# Fitting a minibinder to a DNA N-6-adenine-methyltransferase

A binder at this site must cover exposed aromatic and aliphatic side chains without stranding the charges and backbone groups among them. Burying a nonpolar surface is generally favorable, but a polar group that loses its water needs a new partner. The target is a DNA N-6-adenine-methyltransferase from Alteromonadaceae, and the site spans both helices and loops.

Target sequence: MSNNNWKTPPEIFAYFDAEYNFKCDVAADENNHLCDKYITEEMDTLKTDWLSFGVMPGEYVWLNPPYSRPLPFVKKAIDESYFNGIGSVLLLNNDMSVEWSYLLTIIGCKHIVFTACGNKKAKTYHGGRMAFLNEQDSPVSLNPKGQIAFIIPPFVRYGQSPTVKYLPLITAMNIGRNEIETAESAG

Starting binder, 65 residues: MSFTDLLEVLDEEFAARGYRELYEKYKNSSGSPEEIEERIQEEFVDMADRFIEKNFPEIARRRRR

Predicted structure:
């Protein structure tokens, strides 16, 4: 089991991709990328001009960075939005008490907070913590925290107020699954 | 210097004082509290943009349009 190759559930990617039409997976590898265009660890997204990977101003990238050190990736995504107008969706832990998440509040990005829902007595309960996948597409150990998707729009400005939406994880998963199935049927 | 390096300077310059000045400017304005907050927020963002253009023109010039 590789600790460095945890994959975003494809349903979560599809959920956001239906709206944002991602042009690049900017923290990926050759065996774990969600877009045809991707930036590997060896290429180093922090030192790469995202425009050079076929992303135009006004377009979006997918960013699921290493959770051990998120701050540089958050700064990079904000800078790419400010200077080049590249939007992004960042998938990170639900941790709003630290520097990297503070930066996202003062540029007014949208926060999609994944939640649990349902009722354990009725056996309809669904947890709100994402089950990331290993290289065999099997669930790995659960994160100790839930996740937030941070949506950085193109051309951010300082001082805009953040917005927050609470979204049941299972709702996003079901919608994303339908997107995948619809795309496969249309061929 | 990147835009994210500027965020600390902007927050120092505009945090409590900037909002306080705008609240004083608009405290007796007509409209709902939400409408007043929206006007203040829009002006605050514009103030910060103008501050960057004046004091850090090299950063503002790097912005793609």
């Amino acid at each position: 089991m590789s600790n460095n190759n945890w994959k975003t559930p494809p349903e979560i990617f599809a959920y956001f991709d239906a709206e944002y039409n991602f042009k690049c997976d900017v923290a990926a590898d050759e065996n774990n990328h969600l877009c045809d265009k991707y930036i590997t660890e060896e290429m180093d997204t922090l030192k790469t001009d995202w425009l050079s990977f076929g992303v135009m101003p006004g377009e979006y990238v997918w960013l699921n960075p290493p959770y051990s050190r998120p701050l540089p990736f958050v700064k990079k995504a904000i800078d790419e939005s400010y200077f080049n107008g590249i939007g992004s969706v960042l998938l990170l832990n639900n941790d709003m008490s630290v520097e990297w998440s503070y930066l996202l509040t003062i540029i007014g990005c949208k926060h999609i907070v994944f939640t649990a829902c349902g009722n354990k007595k009725a056996k309809t309960y669904h947890g709100g913590r994402m089950a990331f996948l290993n290289e065999q597409d099997s669930p790995v150990s659960l994160n100790p925290k839930g996740q937030i998707a941070f949506i950085i729009p193109p051309f951010v400005r300082y001082g805009q107020s953040p917005t927050v939406k609470y979204l049941p994880l299972i709702t996003a998963m079901n919608i994303g699954r339908n997107e995948i199935e619809t795309a496969e049927s249309a061929g | 210097m990147s835009f994210t390096d500027l965020l600390e300077v902007l927050d120092e310059e505009f945090a409590a004082r900037g909002y306080r000045e705008l609240y004083e400017k608009y405290k007796n304005s007509s409209g709902s509290p939400e409408e007043i907050e929206e006007r203040i927020q829009e002006e605050f963002v514009d103030m910060a943009d103008r501050f960057i253009e004046k004091n850090f023109p090299e950063i503002a010039r790097r912005r793609r349009r």

All structures and binding outcomes here come from calculation, not measurement. Each round alters the best design so far, called the parent sequence, and is compared with it.

## Round 1: binder position 63

The change is R to L at position 63, and predicted binding is greatly reduced. The arginine, in the binder's terminal loop, packs against target Y82 and hydrogen bonds to the backbone of target Y82, F155 and V156. Leucine packs against target Y82 and F83 but has no side-chain donor, so nonpolar contact apparently cannot replace this polar network. The arginine stays.

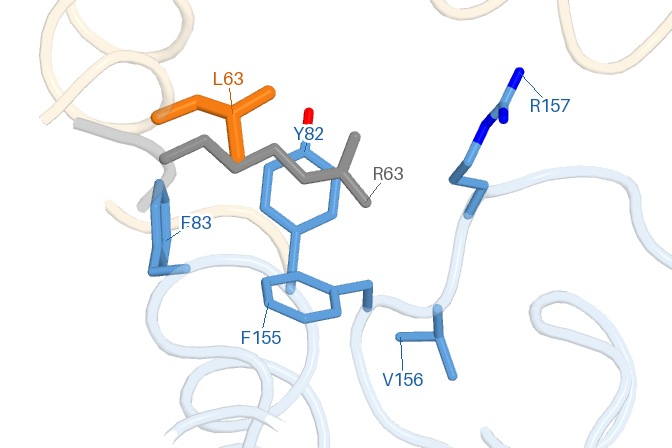
R to L at position 63 near target Y82, F83 and F155 to R157, with the old side chain gray, the new one orange and target residues blue. Only one of the repeated predictions is pictured each time, with dashes for its possible hydrogen bonds; the description keeps to bonds found in a majority of the models.

## Round 2: binder positions 45, 46 and 63

This round combines V to I at position 45, D to Q at position 46 and R to L at position 63. The variant is expected to be a much weaker binder and is set aside. In helix 3, I45 covers target R157, G159 and Q160 as valine does, while neutral Q46 gives up the salt bridge to target R157. L63 again lacks the backbone hydrogen bonds. Since that change is very costly alone, little can be concluded about the others.

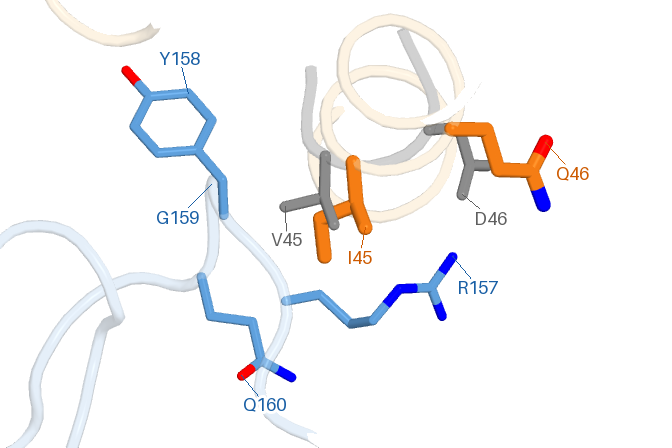
V to I at position 45 and D to Q at position 46, beside target R157 to Q160.

## Round 3: binder positions 4, 46 and 52

The changes are T to S at position 4, D to E at position 46 and I to L at position 52. The calculation strongly disfavors the combination, which is dropped. In the parent sequence, T4 hydrogen bonds to target D79, D46 pairs with target R157, and I52 grazes target Y82. Each replacement is chemically conservative, yet no reliable binding arrangement emerges, leaving no contacts from which to assign blame.

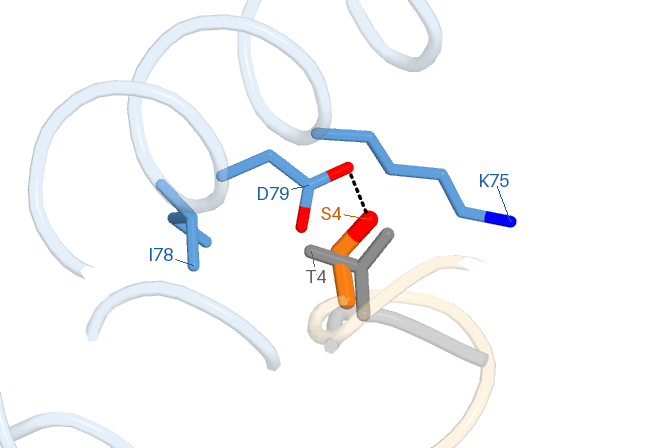
T to S at position 4, with target K75, I78 and D79.

## Round 4: binder positions 4, 10 and 45

With T to I at position 4, L to I at position 10 and V to P at position 45, predicted binding is far weaker. The model cannot place this variant with confidence, so explanations are tentative. Isoleucine lacks the hydroxyl that T4 offers target D79, I10 reshapes a side chain resting on target Y158, and proline may distort helix 3. None is kept.

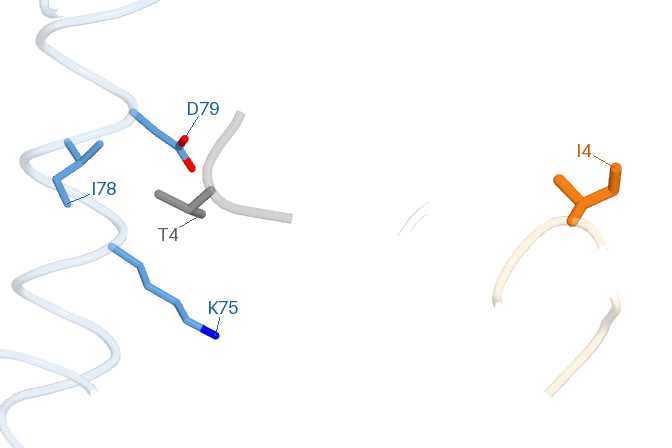
T to I at position 4, with the variant overlaid on the parent's pose beside target K75, I78 and D79.

## Round 5: binder positions 8, 19 and 41

This round makes E to Y at position 8, Y to R at position 19 and Q to N at position 41. Predicted binding is improved, and the variant becomes the parent sequence.

Neither E8 nor Y19 has a steady target partner. The new Y8, in helix 1, packs against target E99, Y102 and L103 and hydrogen bonds to E99, while R19 reaches from helix 2 to the backbone of target G159. The shorter N41 loses glutamine's hydrogen bonds to target G159 and S161. Binder L7 and D11 also gain packing, on target I78 and Y102 respectively. The added contacts plausibly outweigh the losses, but the credit belongs to the set.

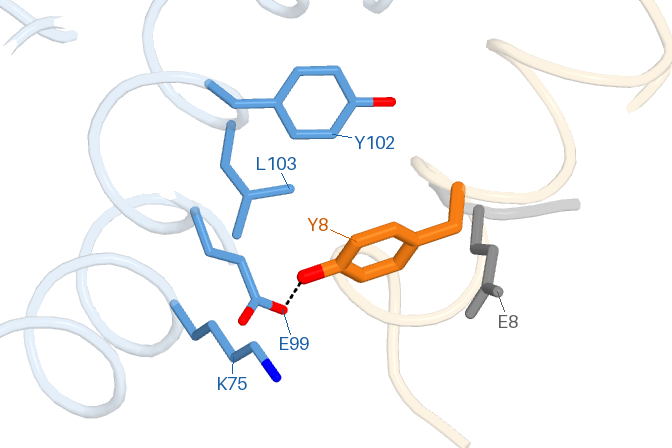
E to Y at position 8, with target K75, E99, Y102 and L103.

## Round 6: binder positions 3, 63 and 64

The changes are F to A at position 3, R to K at position 63 and R to P at position 64. Together they are predicted to destabilize the complex severely and are discarded. Alanine loses the phenyl ring's contact with target I78 and F83. K63 keeps the charge but not arginine's backbone hydrogen bonds, and P64, having no amide hydrogen, loses the backbone pairing with target F83. Binder S2 and T4 also release target D79. Both ends of the binder suffer, so no single cause stands out.

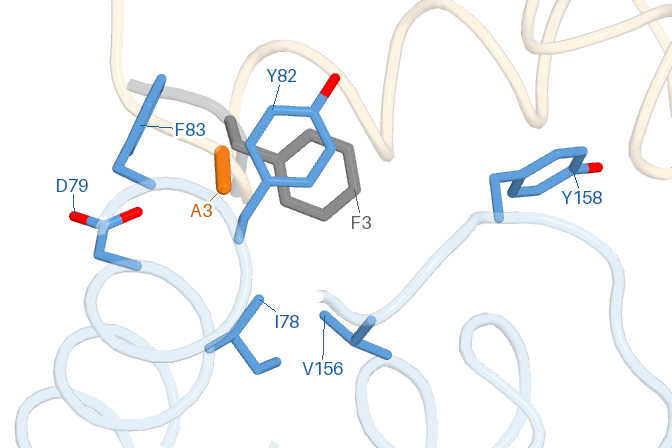
F to A at position 3, among target I78, D79, Y82, F83, V156 and Y158.

## Round 7: binder position 64

Changing R to F at position 64 leaves predicted binding about the same. Phenylalanine preserves the backbone hydrogen bond to target F83 and the packing on target L51 and N84, and adds target P57 and F155. However, binder R63 loses its bonds to target F155 and V156, keeping that to Y82. Gain and loss may cancel, or those particular bonds may be dispensable. The parent sequence stands.

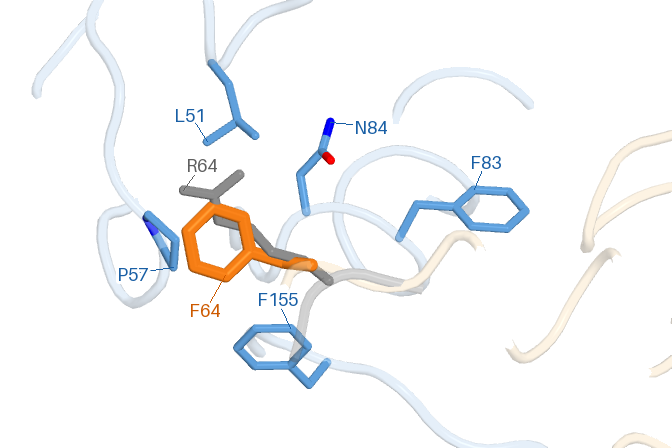
R to F at position 64, near target L51, P57, F83, N84 and F155.

## Round 8: binder position 59

The change I to K at position 59 gives weaker predicted binding and is not kept. Both side chains pack against target F83 from helix 4, but flexible, charged lysine is probably a poorer partner for the ring than compact isoleucine. Binder S2 and T4 also lose hydrogen bonds to target D79, suggesting that the disturbance spreads to helix 1.

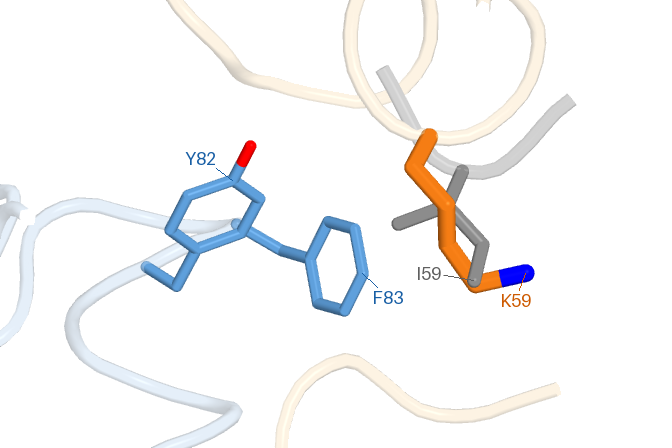
I to K at position 59, beside target Y82 and F83.

## Round 9: binder position 4

Here T to S at position 4 is made alone, and the result is expected to be a stronger binder. Serine retains the side-chain and backbone hydrogen bonds to target D79 and still packs on target K75 and I78. Binder D5 gains a salt bridge to K75. Removing the methyl group may let the start of helix 1 settle more comfortably. This becomes the parent sequence, and it suggests that round 3's result arose from the other changes or the combination.

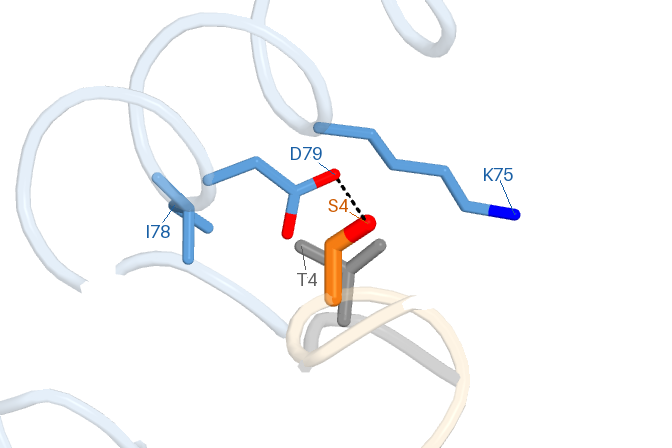
T to S at position 4, next to target K75, I78 and D79.

## Round 10: binder positions 15, 38 and 64

The changes are A to G at position 15, E to R at position 38 and R to L at position 64. Predicted binding is essentially unchanged, and none is adopted. Position 15 only brushes target Y158, and position 38 has no steady partner with either charge. L64 loses contact with target L51 but keeps the backbone bond to target F83, which may matter more than the side chain.

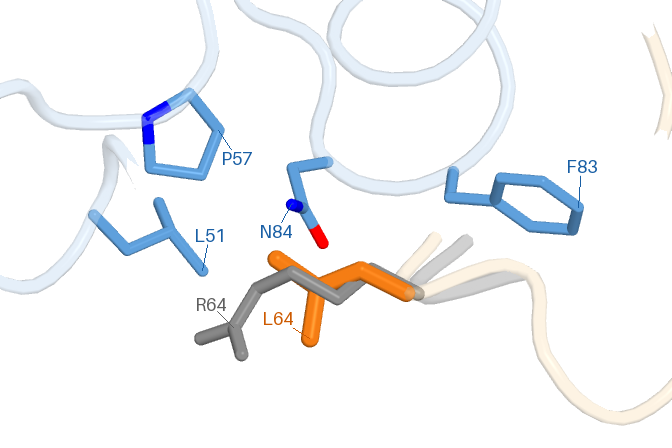
R to L at position 64, with target L51, P57, F83 and N84.

## Round 11: binder position 14

The calculation neither favors nor disfavors F to L at position 14. Both residues pack on target Y158 from helix 1, so this contact does not seem to require an aromatic ring. The parent sequence keeps F14.

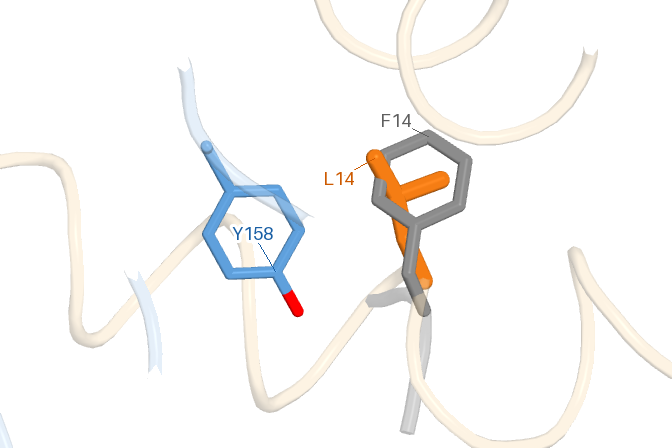
F to L at position 14, beside target Y158.

## Round 12: binder position 45

With V to L at position 45, predicted binding holds level. Leucine lies against the same target residues, R157, G159 and Q160, and binder E42 gains a salt bridge to R157. That arginine already pairs with binder D46 and D49, so another acid may add little. Valine remains.

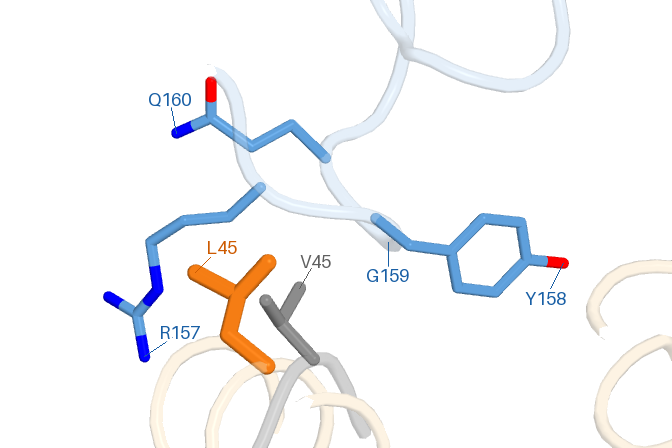
V to L at position 45, along target R157 to Q160.

## Round 13: binder position 59

The change I to Y at position 59 is predicted to destabilize the complex. Tyrosine still packs on target F83, so the contacts alone do not explain the loss. Taken with the lysine result, it suggests a preference for a compact aliphatic side chain, and I59 is retained.

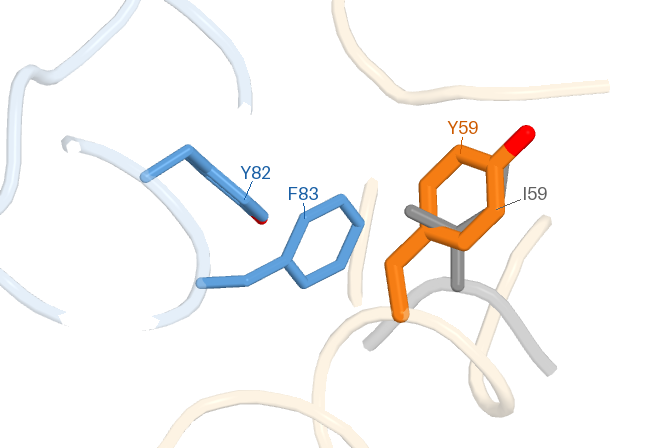
I to Y at position 59, near target Y82 and F83.

## Round 14: binder positions 14, 20 and 21

This round joins F to L at position 14, R to A at position 20 and E to A at position 21. Predicted binding shows no real shift. L14 again rests on target Y158, and the helix 2 positions make no steady target contact before or after, which probably explains why their charges can go. The parent sequence continues.

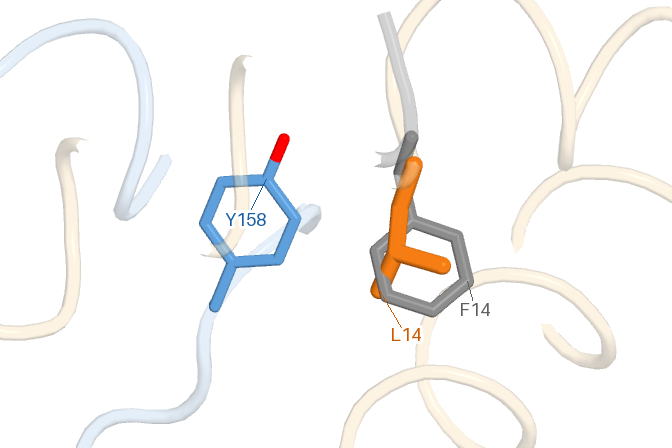
F to L at position 14, with target Y158.

## Round 15: binder position 49

Changing D to N at position 49 reduces predicted binding. Aspartate forms a salt bridge from helix 3 to target R157, whereas asparagine only skims R157 and Y158. Binder F3 gains packing on target Y158 as D11 loses it. Because the two side chains are nearly equal in size, the missing charge is the likely cause. D49 stays.

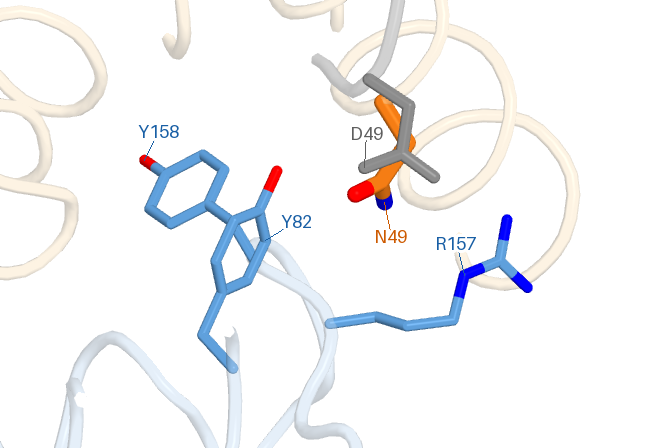
D to N at position 49, with target Y82, R157 and Y158.

## Round 16: binder positions 10, 63 and 64

The changes are L to D at position 10, R to I at position 63 and R to M at position 64. The variant is strongly disfavored by the calculation and left behind. D10 abandons leucine's packing on target Y158, and I63 touches target Y82 and F155 without hydrogen bonding. M64 preserves the backbone bond to target F83. Helix 1 contacts also shift, with binder F3 losing its bond to target D79. Removing R63 is a likely contributor, though it is not isolated here.

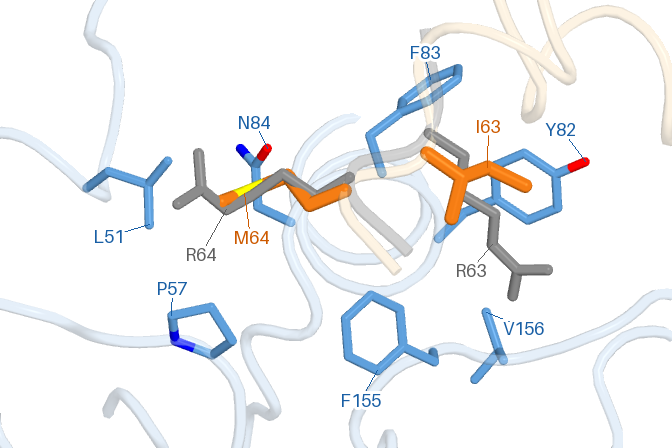
R to M at position 64 and R to I at position 63, among target L51, P57, Y82 to N84, F155 and V156.

## Round 17: binder position 52

After I to A at position 52, predicted binding is much as before. Isoleucine makes only glancing contact with target Y82, and alanine has no steady contact. Binder S4 also slips off target I78 without evident cost. Position 52 appears peripheral to the interface, and the change is not carried forward.

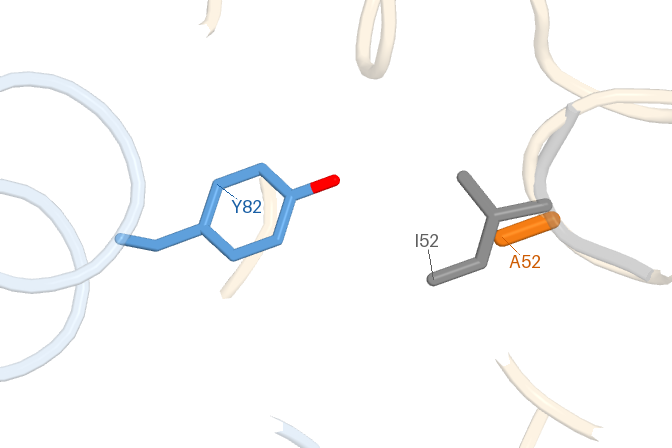
I to A at position 52, near target Y82.

## Round 18: binder position 4

The change S to E at position 4 makes predicted binding far weaker. Serine sits against target K75 and I78 and hydrogen bonds to target D79. The glutamate variant has no dependable modelled placement, but a longer, negative side chain would plausibly crowd this spot and repel D79. Serine stays.

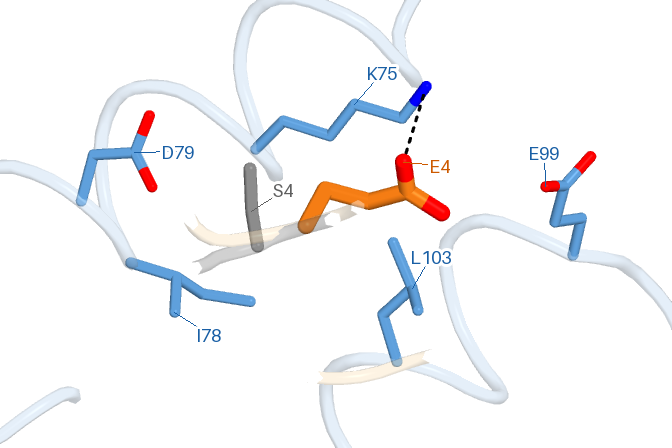
S to E at position 4, with target K75, I78, D79, E99 and L103.

## What the predictions favor

The best design is the round 9 sequence, carrying T to S at position 4, E to Y at position 8, Y to R at position 19 and Q to N at position 41. It is expected to be a much stronger binder than the start, and its interface is modelled with confidence.

Final binder: MSFSDLLYVLDEEFAARGRRELYEKYKNSSGSPEEIEERINEEFVDMADRFIEKNFPEIARRRRR

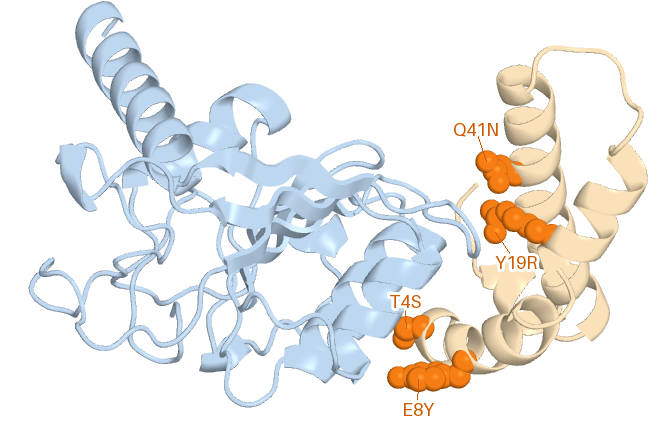
The final complex, with the target pale blue, the binder pale orange and side chains that differ from the start shown as orange spheres.

Along helix 1, the predictions favor a small hydroxyl residue at binder position 4, facing target D79, with serine preferred to threonine. Binder F3 and L7 cover the nonpolar surface around target I78, while L10 and either F or L at position 14 rest on target Y158. Binder D11 hydrogen bonds to target Y102 and Y158, though it is never varied. Binder Y8 and R19 extend the interface to target E99 and G159, but are supported only as a group with N41.

Elsewhere on the binder, the calculation favors a negative charge at position 49 for target R157, compact isoleucine at position 59 against target F83, and arginine at position 63 to reach the target backbone. Position 45 accepts valine or leucine, and position 64 tolerates different side chains that preserve its backbone bond to target F83. The changes to avoid, by these predictions, are glutamate at position 4, loss of charge at 49, lysine or tyrosine at 59, and replacement of the arginine at 63.